The target is a RelE/ParE family toxin from a bacterial type II toxin-antitoxin system.

Target sequence: MYEIKIKPSALKEFKKLSDDIKGQIRSKVEQLREEPRHSGVSKLTGRNDVYRMRAGIYGVLFQVDDDEHIVRILSVRKRNKAYK

Starting binder sequence: DNNSEIDKFVENVANATDSEIEKLAKAYVELVAGMLKDEDQAEDFGDLLYYTVYEKSGSEELAEFVAFKFMKFFHEYRAQ

Predicted starting complex, target first:
Amino acid sequence: MYEIKIKPSALKEFKKLSDDIKGQIRSKVEQLREEPRHSGVSKLTGRNDVYRMRAGIYGVLFQVDDDEHIVRILSVRKRNKAYK
Amino acid sequence: DNNSEIDKFVENVANATDSEIEKLAKAYVELVAGMLKDEDQAEDFGDLLYYTVYEKSGSEELAEFVAFKFMKFFHEYRAQ
């Protein structure tokens, strides 16, 4: 089982979300404790241990540390509208 | 290897002027664009850059600027 940790910046972004979106993210994050690399996640290019999952229009980046059995939530961001 | 490249780029932009950041971002797009196979991978990479710059610098403004310039140049690169 993996321990879930959250970076301060990701927590700040998470706190801004509606209760409904918070609940969806929380539910999906709990799944990572058992299987952080399940078929519903996508592996990122650019770092070996970083993945993304979706909750509605939000992307959640996380890092998996197999040695410490930690999943670290790095970012919670609305799908890339800021880049358009 | 990929971990090393993104950390080097982020270190360089954290100490750079806006003009230097644009040059660095453009060069970095040319280095990594072949590894970003679709729009989802590119957008995820932009989010990774935002996070990594923010963690290094503590500046949301810098992180947004760098990620924005990268994505802008990436789309220009792909349009060629």

None of these binders has been made or assayed; all structures and binding effects are predictions.

The first variant combines D7E in binder helix 1 with D40W in helix 3. Both aspartates form salt bridges, D7 with target R47 and D40 with target R54 and R79. For this variant, predicted binding deteriorates sharply, and the starting design remains the current lead. No reliable binding geometry emerges. Replacing an acid with a bulky indole among arginines is a plausible cause, although D7E may contribute.

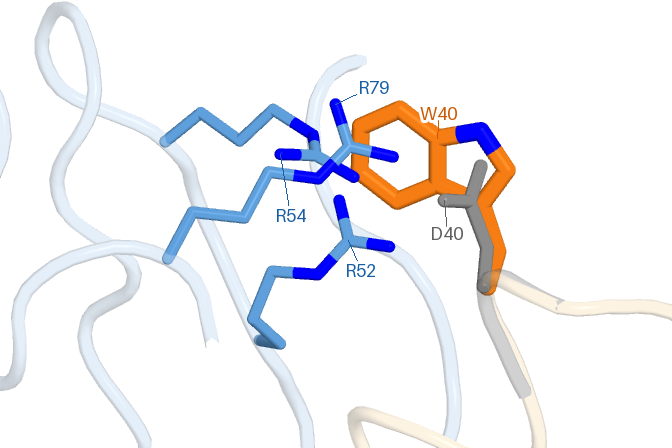
D40W overlaid on the starting pose near target R52, R54 and R79, with the old side chain gray, the new one orange and target residues blue. Only one of the repeated predictions is pictured each time, with dashes for its possible hydrogen bonds; the discussion ignores those that don't recur across predictions.

D44N alters a helix 3 aspartate that lies against target L44 and forms a salt bridge with target R52. Its predicted effect, relative to the current lead, is to reduce binding, and it is discarded. The asparagine keeps both neighbours but offers R52 only a hydrogen bond. Since the two side chains are similar in size, the charge probably matters, and new salt bridges elsewhere do not appear to compensate.

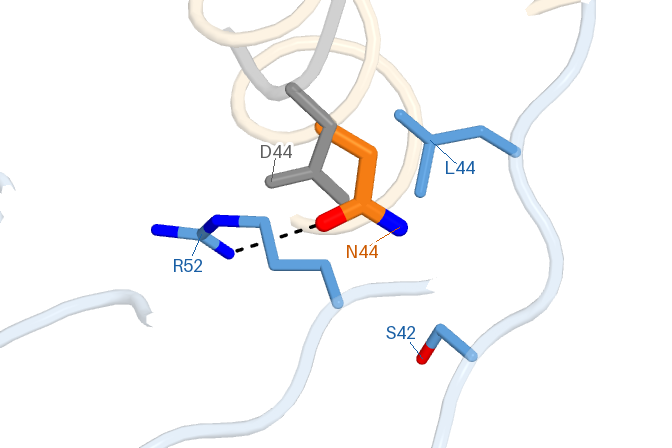
D44N beside target S42, L44 and R52.

In helix 4, E64W replaces a glutamate paired with target R77. Modelled in complex with the target, this variant is seemingly a weaker binder and is not kept. The tryptophan only grazes target Y83, probably a poor exchange for a salt bridge.

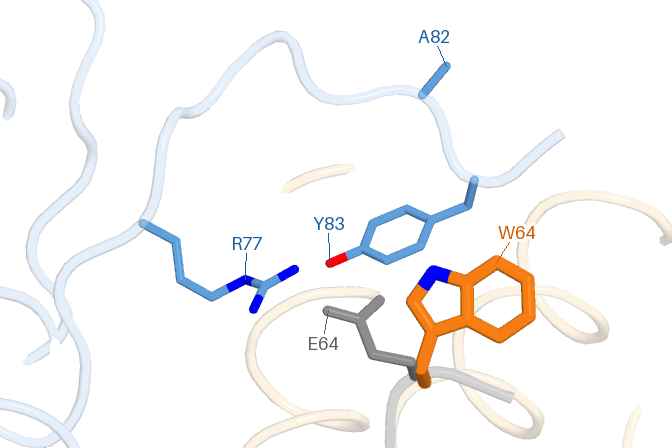
E64W with target R77, A82 and Y83.

V32M changes a helix 2 valine that has no persistent contact with the target. The result is predicted to bind better and becomes the current lead. Methionine reaches just far enough to brush target T45. Its longer, flexible side chain may improve local packing, but so marginal a contact does not fully explain the gain.

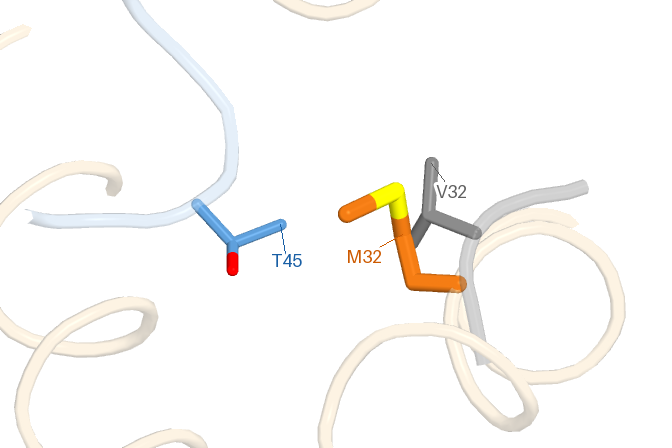
V32M near target T45.

The next variant carries Y51M in helix 3 with E64Q and M71L in helix 4. In the lead, Y51 rests on target L74, E64 pairs with target R77, and M71 lightly contacts target Y83. Computed binding deteriorates greatly, and the lead stands. The variant cannot be placed reliably on the target. Losing an aromatic surface and a charge together could be responsible, but their effects cannot be separated.

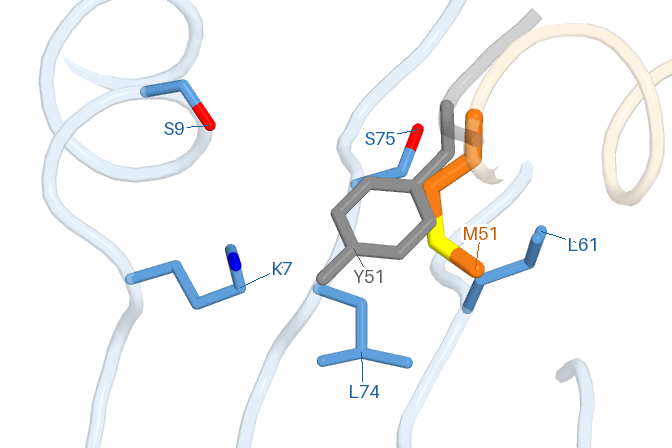
Y51M with target K7, S9, L61, L74 and S75.

N3E and I6M in helix 1 accompany Y50V in helix 3. Beforehand, N3 contacts target R47 and hydrogen-bonds to the target N48 backbone, I6 skims target G46 and R47, and Y50 lies against target R77. Their predicted effect is to improve binding, and all three are carried forward. Binder E3 adds hydrogen bonds to R47 and N48, M6 settles against G46 and R47, and V50 still meets R77. A closer fit between helix 1 and this target loop may underlie the gain, though no substitution is isolated.

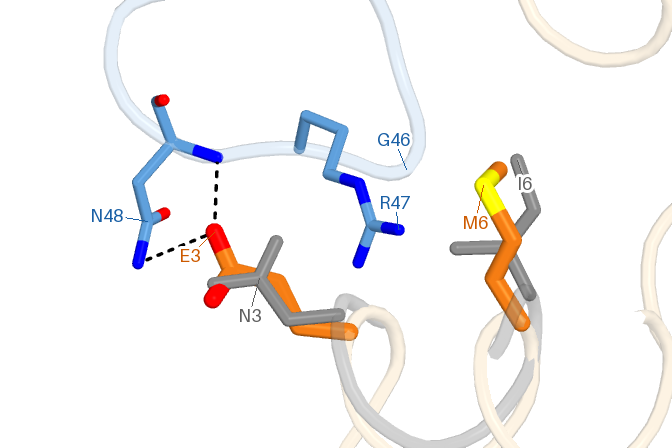
N3E and I6M beside target G46, R47 and N48.

E43L, D47Y and Y51H all fall in helix 3, where E43 pairs with target R79, D47 with target R77 and R79, and Y51 contacts target K7 and L74. In the modelled complex, this variant appears a much weaker binder and is set aside. Binder L43 and Y47 both lie against target R79 and Y83, with Y47 also hydrogen-bonding to the target backbone, while H51 retains only L74. The added packing seemingly cannot offset the lost salt bridges and K7 contact.

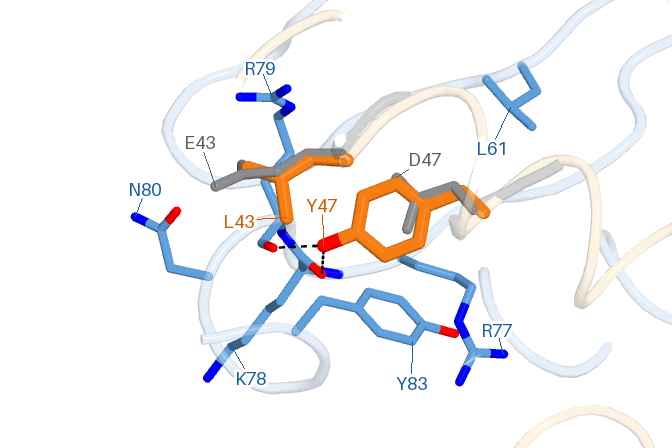
D47Y and E43L among target L61, R77, K78, R79, N80 and Y83.

L36F enlarges a leucine that sits against target T45 from the loop between binder helices 2 and 3. The prediction is a poorer binder than the current lead, so leucine stays. Phenylalanine reaches the same threonine without finding new partners, and binder Y54 loses contact with target S9. The ring may shift how the binder sits.

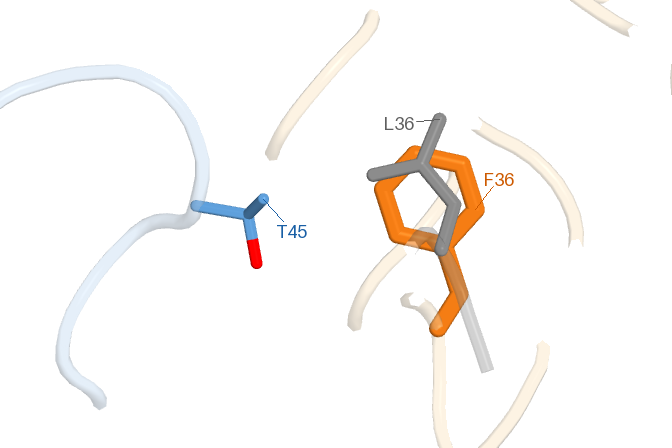
L36F next to target T45.

D40E lengthens the helix 3 acid paired with target R54 and R79, while G46A adds a methyl group at a position in the same helix with no lasting target contact. For this variant, predicted binding improves, and it becomes the current lead. Binder E40 now pairs with target R52 and R54, and A46 meets target Y83, as do binder E43 and D47. Alanine may both stabilize the helix and help seat the tyrosine, although the longer acid could equally contribute.

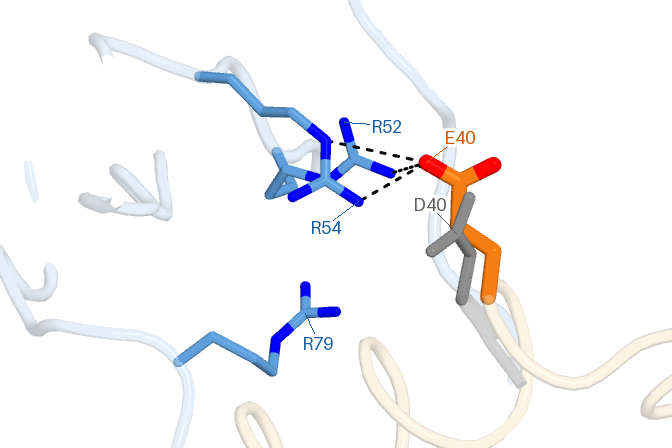
D40E with target R52, R54 and R79.

M35K introduces a charge in helix 2, where methionine makes only glancing contact with target T45. What it does to computed binding is essentially nothing, and it is not adopted. Lysine touches T45 just as lightly, suggesting a peripheral position.

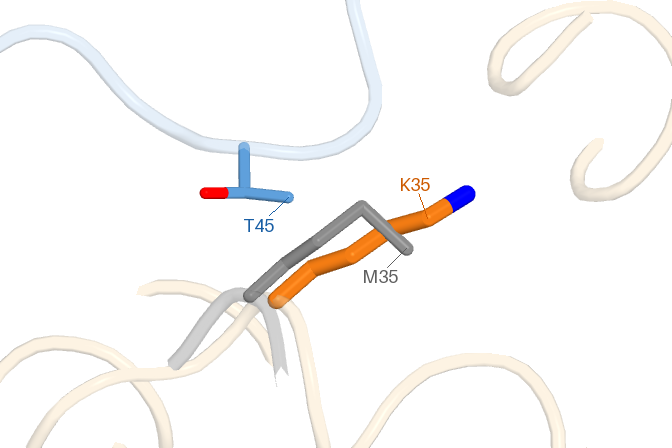
M35K near target T45.

E40M and E60L replace two binder acids, the first paired with target R52 and R54, the second, in helix 4, with target R77. The modelled variant is seemingly a far weaker binder, leaving the lead unchanged. Binder M40 scarcely reaches R54, and L60 lies against R77 without balancing its charge. Hydrophobic contact appears a poor replacement for ion pairing at one or both sites.

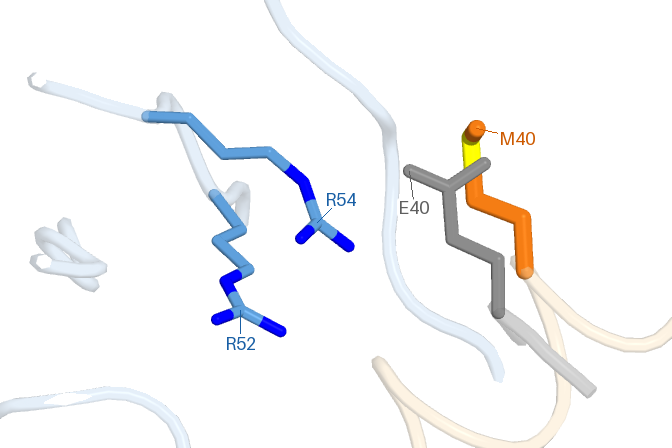
E40M beside target R52 and R54.

Another variant combines E3D, L36S and E60A, at binder positions that respectively hydrogen-bond to target R47 and N48, contact target T45 and pair with target R77. It is expected to be a much poorer binder than the current lead and is dropped. Binder D3 preserves the hydrogen bonds and adds a salt bridge to R47, but S36 and A60 both disengage from the target. Those losses probably outweigh anything gained in helix 1.

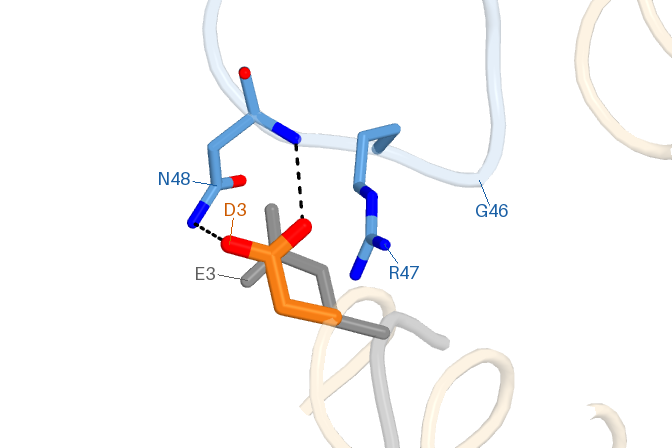
E3D with target G46, R47 and N48.

D47G, L48Y and E55D run along helix 3. In the lead, D47 engages target R79 and Y83, L48 rests against target L44 and R47, and E55 pairs with target K7. Predicted binding deteriorates markedly, and none is retained. Binder G47 hardly contacts the target, D55 keeps its salt bridge, and Y48 extends to target V50 and L61, while helix 1 loses some of its hold on the target loop. Glycine may weaken the helix as well as removing a charge, and the tyrosine may crowd that loop.

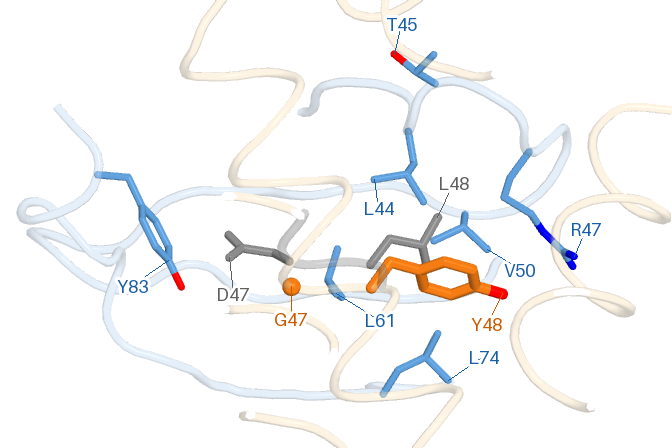
L48Y and D47G among target L44, T45, R47, V50, L61, L74 and Y83.

E43D alone shortens a helix 3 glutamate that pairs with target R79 and lies along both that arginine and target Y83. Its computed effect is to reduce binding, so the lead is unchanged. Aspartate keeps the salt bridge but loses the packing, and binder D44, F68 and H75 also lose contacts. Charge alone thus seems insufficient here, and reach probably matters.

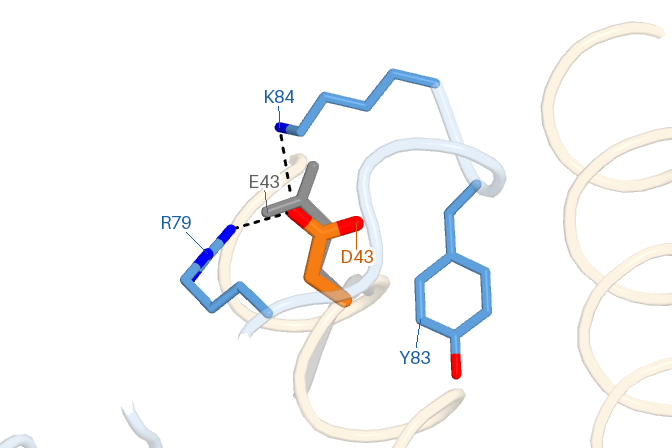
E43D near target R79, Y83 and K84.

E43D next appears with L48M and E55K. The original residues contact target R79 and Y83, L44 and R47, and K7, respectively. Modelled with the target, this variant seems a far weaker binder and is not kept. It has no dependable pose from which to read contacts. Binder K55 could repel target K7, compounding the cost already seen for E43D.

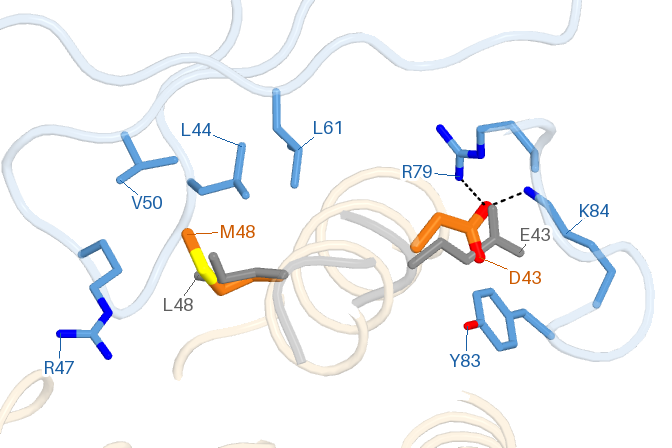
L48M and E43D with target L44, R47, V50, L61, R79, Y83 and K84.

L48M is then paired with E3R, altering the leucine against target L44 and R47 and the glutamate hydrogen-bonded to target R47 and N48. The prediction is a much poorer binder than the current lead, which stays in place. Again the complex is too uncertain to interpret. An arginine facing target R47 is plausibly repulsive, but L48M, never tested alone, may share the responsibility.

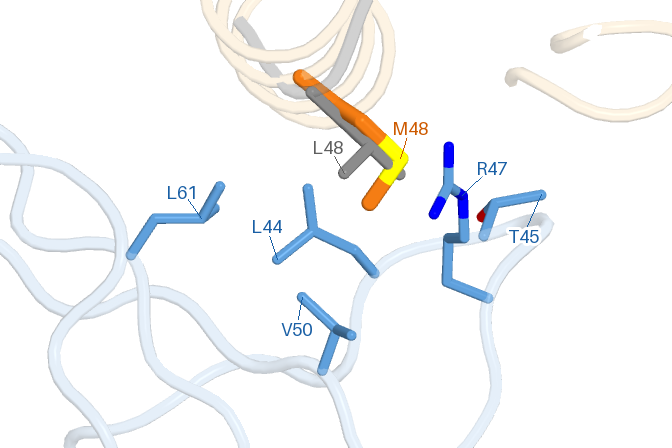
L48M among target L44, T45, R47, V50 and L61.

E40Q, E43L and F45S change helix 3 residues that engage target R52 and R54, R79 and Y83, and T45, respectively. For this variant, modelled binding deteriorates, and the substitutions are discarded. Binder Q40 merely brushes R79 and S45 only skims T45, whereas L43 lies against target R79, Y83 and K84. Since leucine appears to be accommodated, the lost charge at position 40 or lost ring at 45 may be the greater cost.

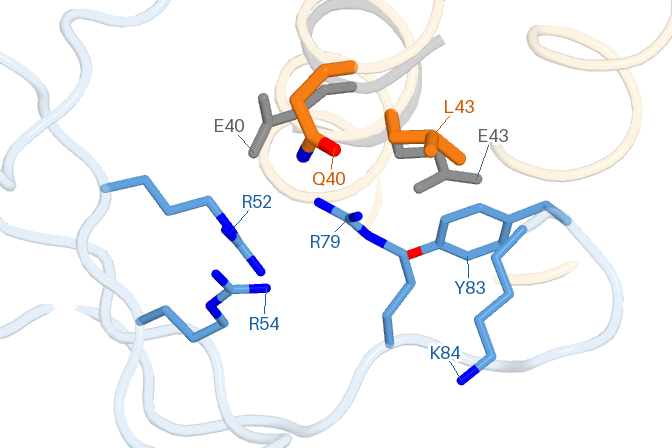
E43L and E40Q with target R52, R54, R79, Y83 and K84.

D38N, E43M and H75R alter, in turn, a binder loop residue with no stable target contact, the helix 3 glutamate at target R79 and Y83, and a helix 4 histidine that contacts target K84 and hydrogen-bonds to the Y83 backbone. Their predicted effect is to improve binding, making this variant the current lead. Binder N38 still lacks a steady partner, M43 lies along R79 without a salt bridge, and R75 keeps the histidine's contacts. Binder D47 pairs with target R52 in place of E40, and Y51 gains target L61 and S75. Helix 3 may sit more favorably, but the substituted residues' own contacts do not explain the gain.

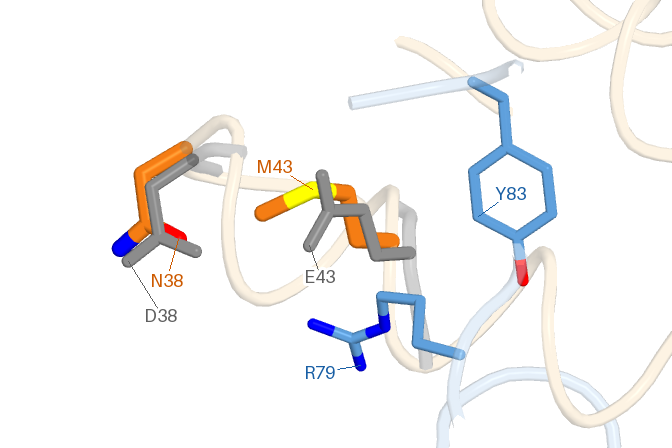
E43M and D38N shown with target R79 and Y83.

This variant is the best overall and is predicted to bind far better than the starting design. It carries N3E, I6M, V32M, D38N, D40E, E43M, G46A, Y50V and H75R.

Final binder sequence: DNESEMDKFVENVANATDSEIEKLAKAYVELMAGMLKNEEQAMDFADLLVYTVYEKSGSEELAEFVAFKFMKFFREYRAQ

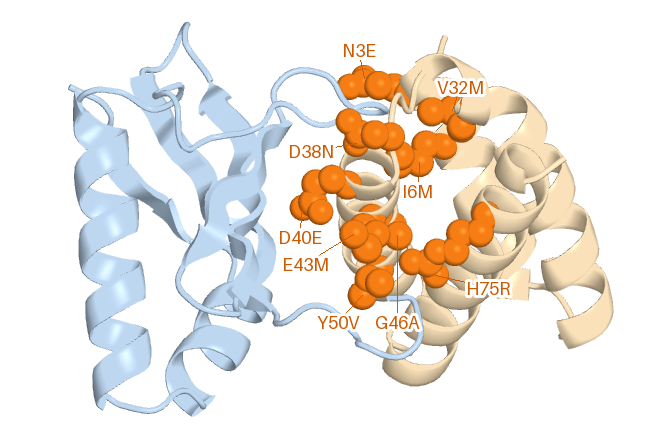
The final complex, with the target pale blue, the binder pale orange and side chains that differ from the start as orange spheres.

Taken together, the predictions favor a binder that meets this basic surface with well-placed acids. In the final model, binder E40, D44 and D47 in helix 3 gather around target R52 and R79, E60 and E64 pair with target R77, D7 with target R47, and E55 with target K7. Single substitutions support keeping the acids at 44 and 64, while the evidence for 40, 47, 55 and 60 comes from combined changes. Position 43 differs, seeming to need length more than charge, since aspartate is unfavorable there and methionine appears in the best design.

Around these charges, the predictions favor close packing. Binder L48 and the aromatic Y51 cover target L44, L61 and L74, while L36 and F45 meet target T45, with methionine preferred to valine nearby at 32. A hydrogen-bonding glutamate at 3 and a methionine at 6 suit the target loop from G46 to N48. The small A46 and A67, together with M71, surround target Y83, whose backbone hydrogen-bonds to binder R75.

The predictions disfavor neutralizing the main acids, adding aromatic bulk at 36 or 64, and shortening the side chain at 43. With less certainty, because the substitutions come in groups, they also argue against positive charges at 3 and 55 and against trimming the hydrophobic residues at 36 and 45 to serine.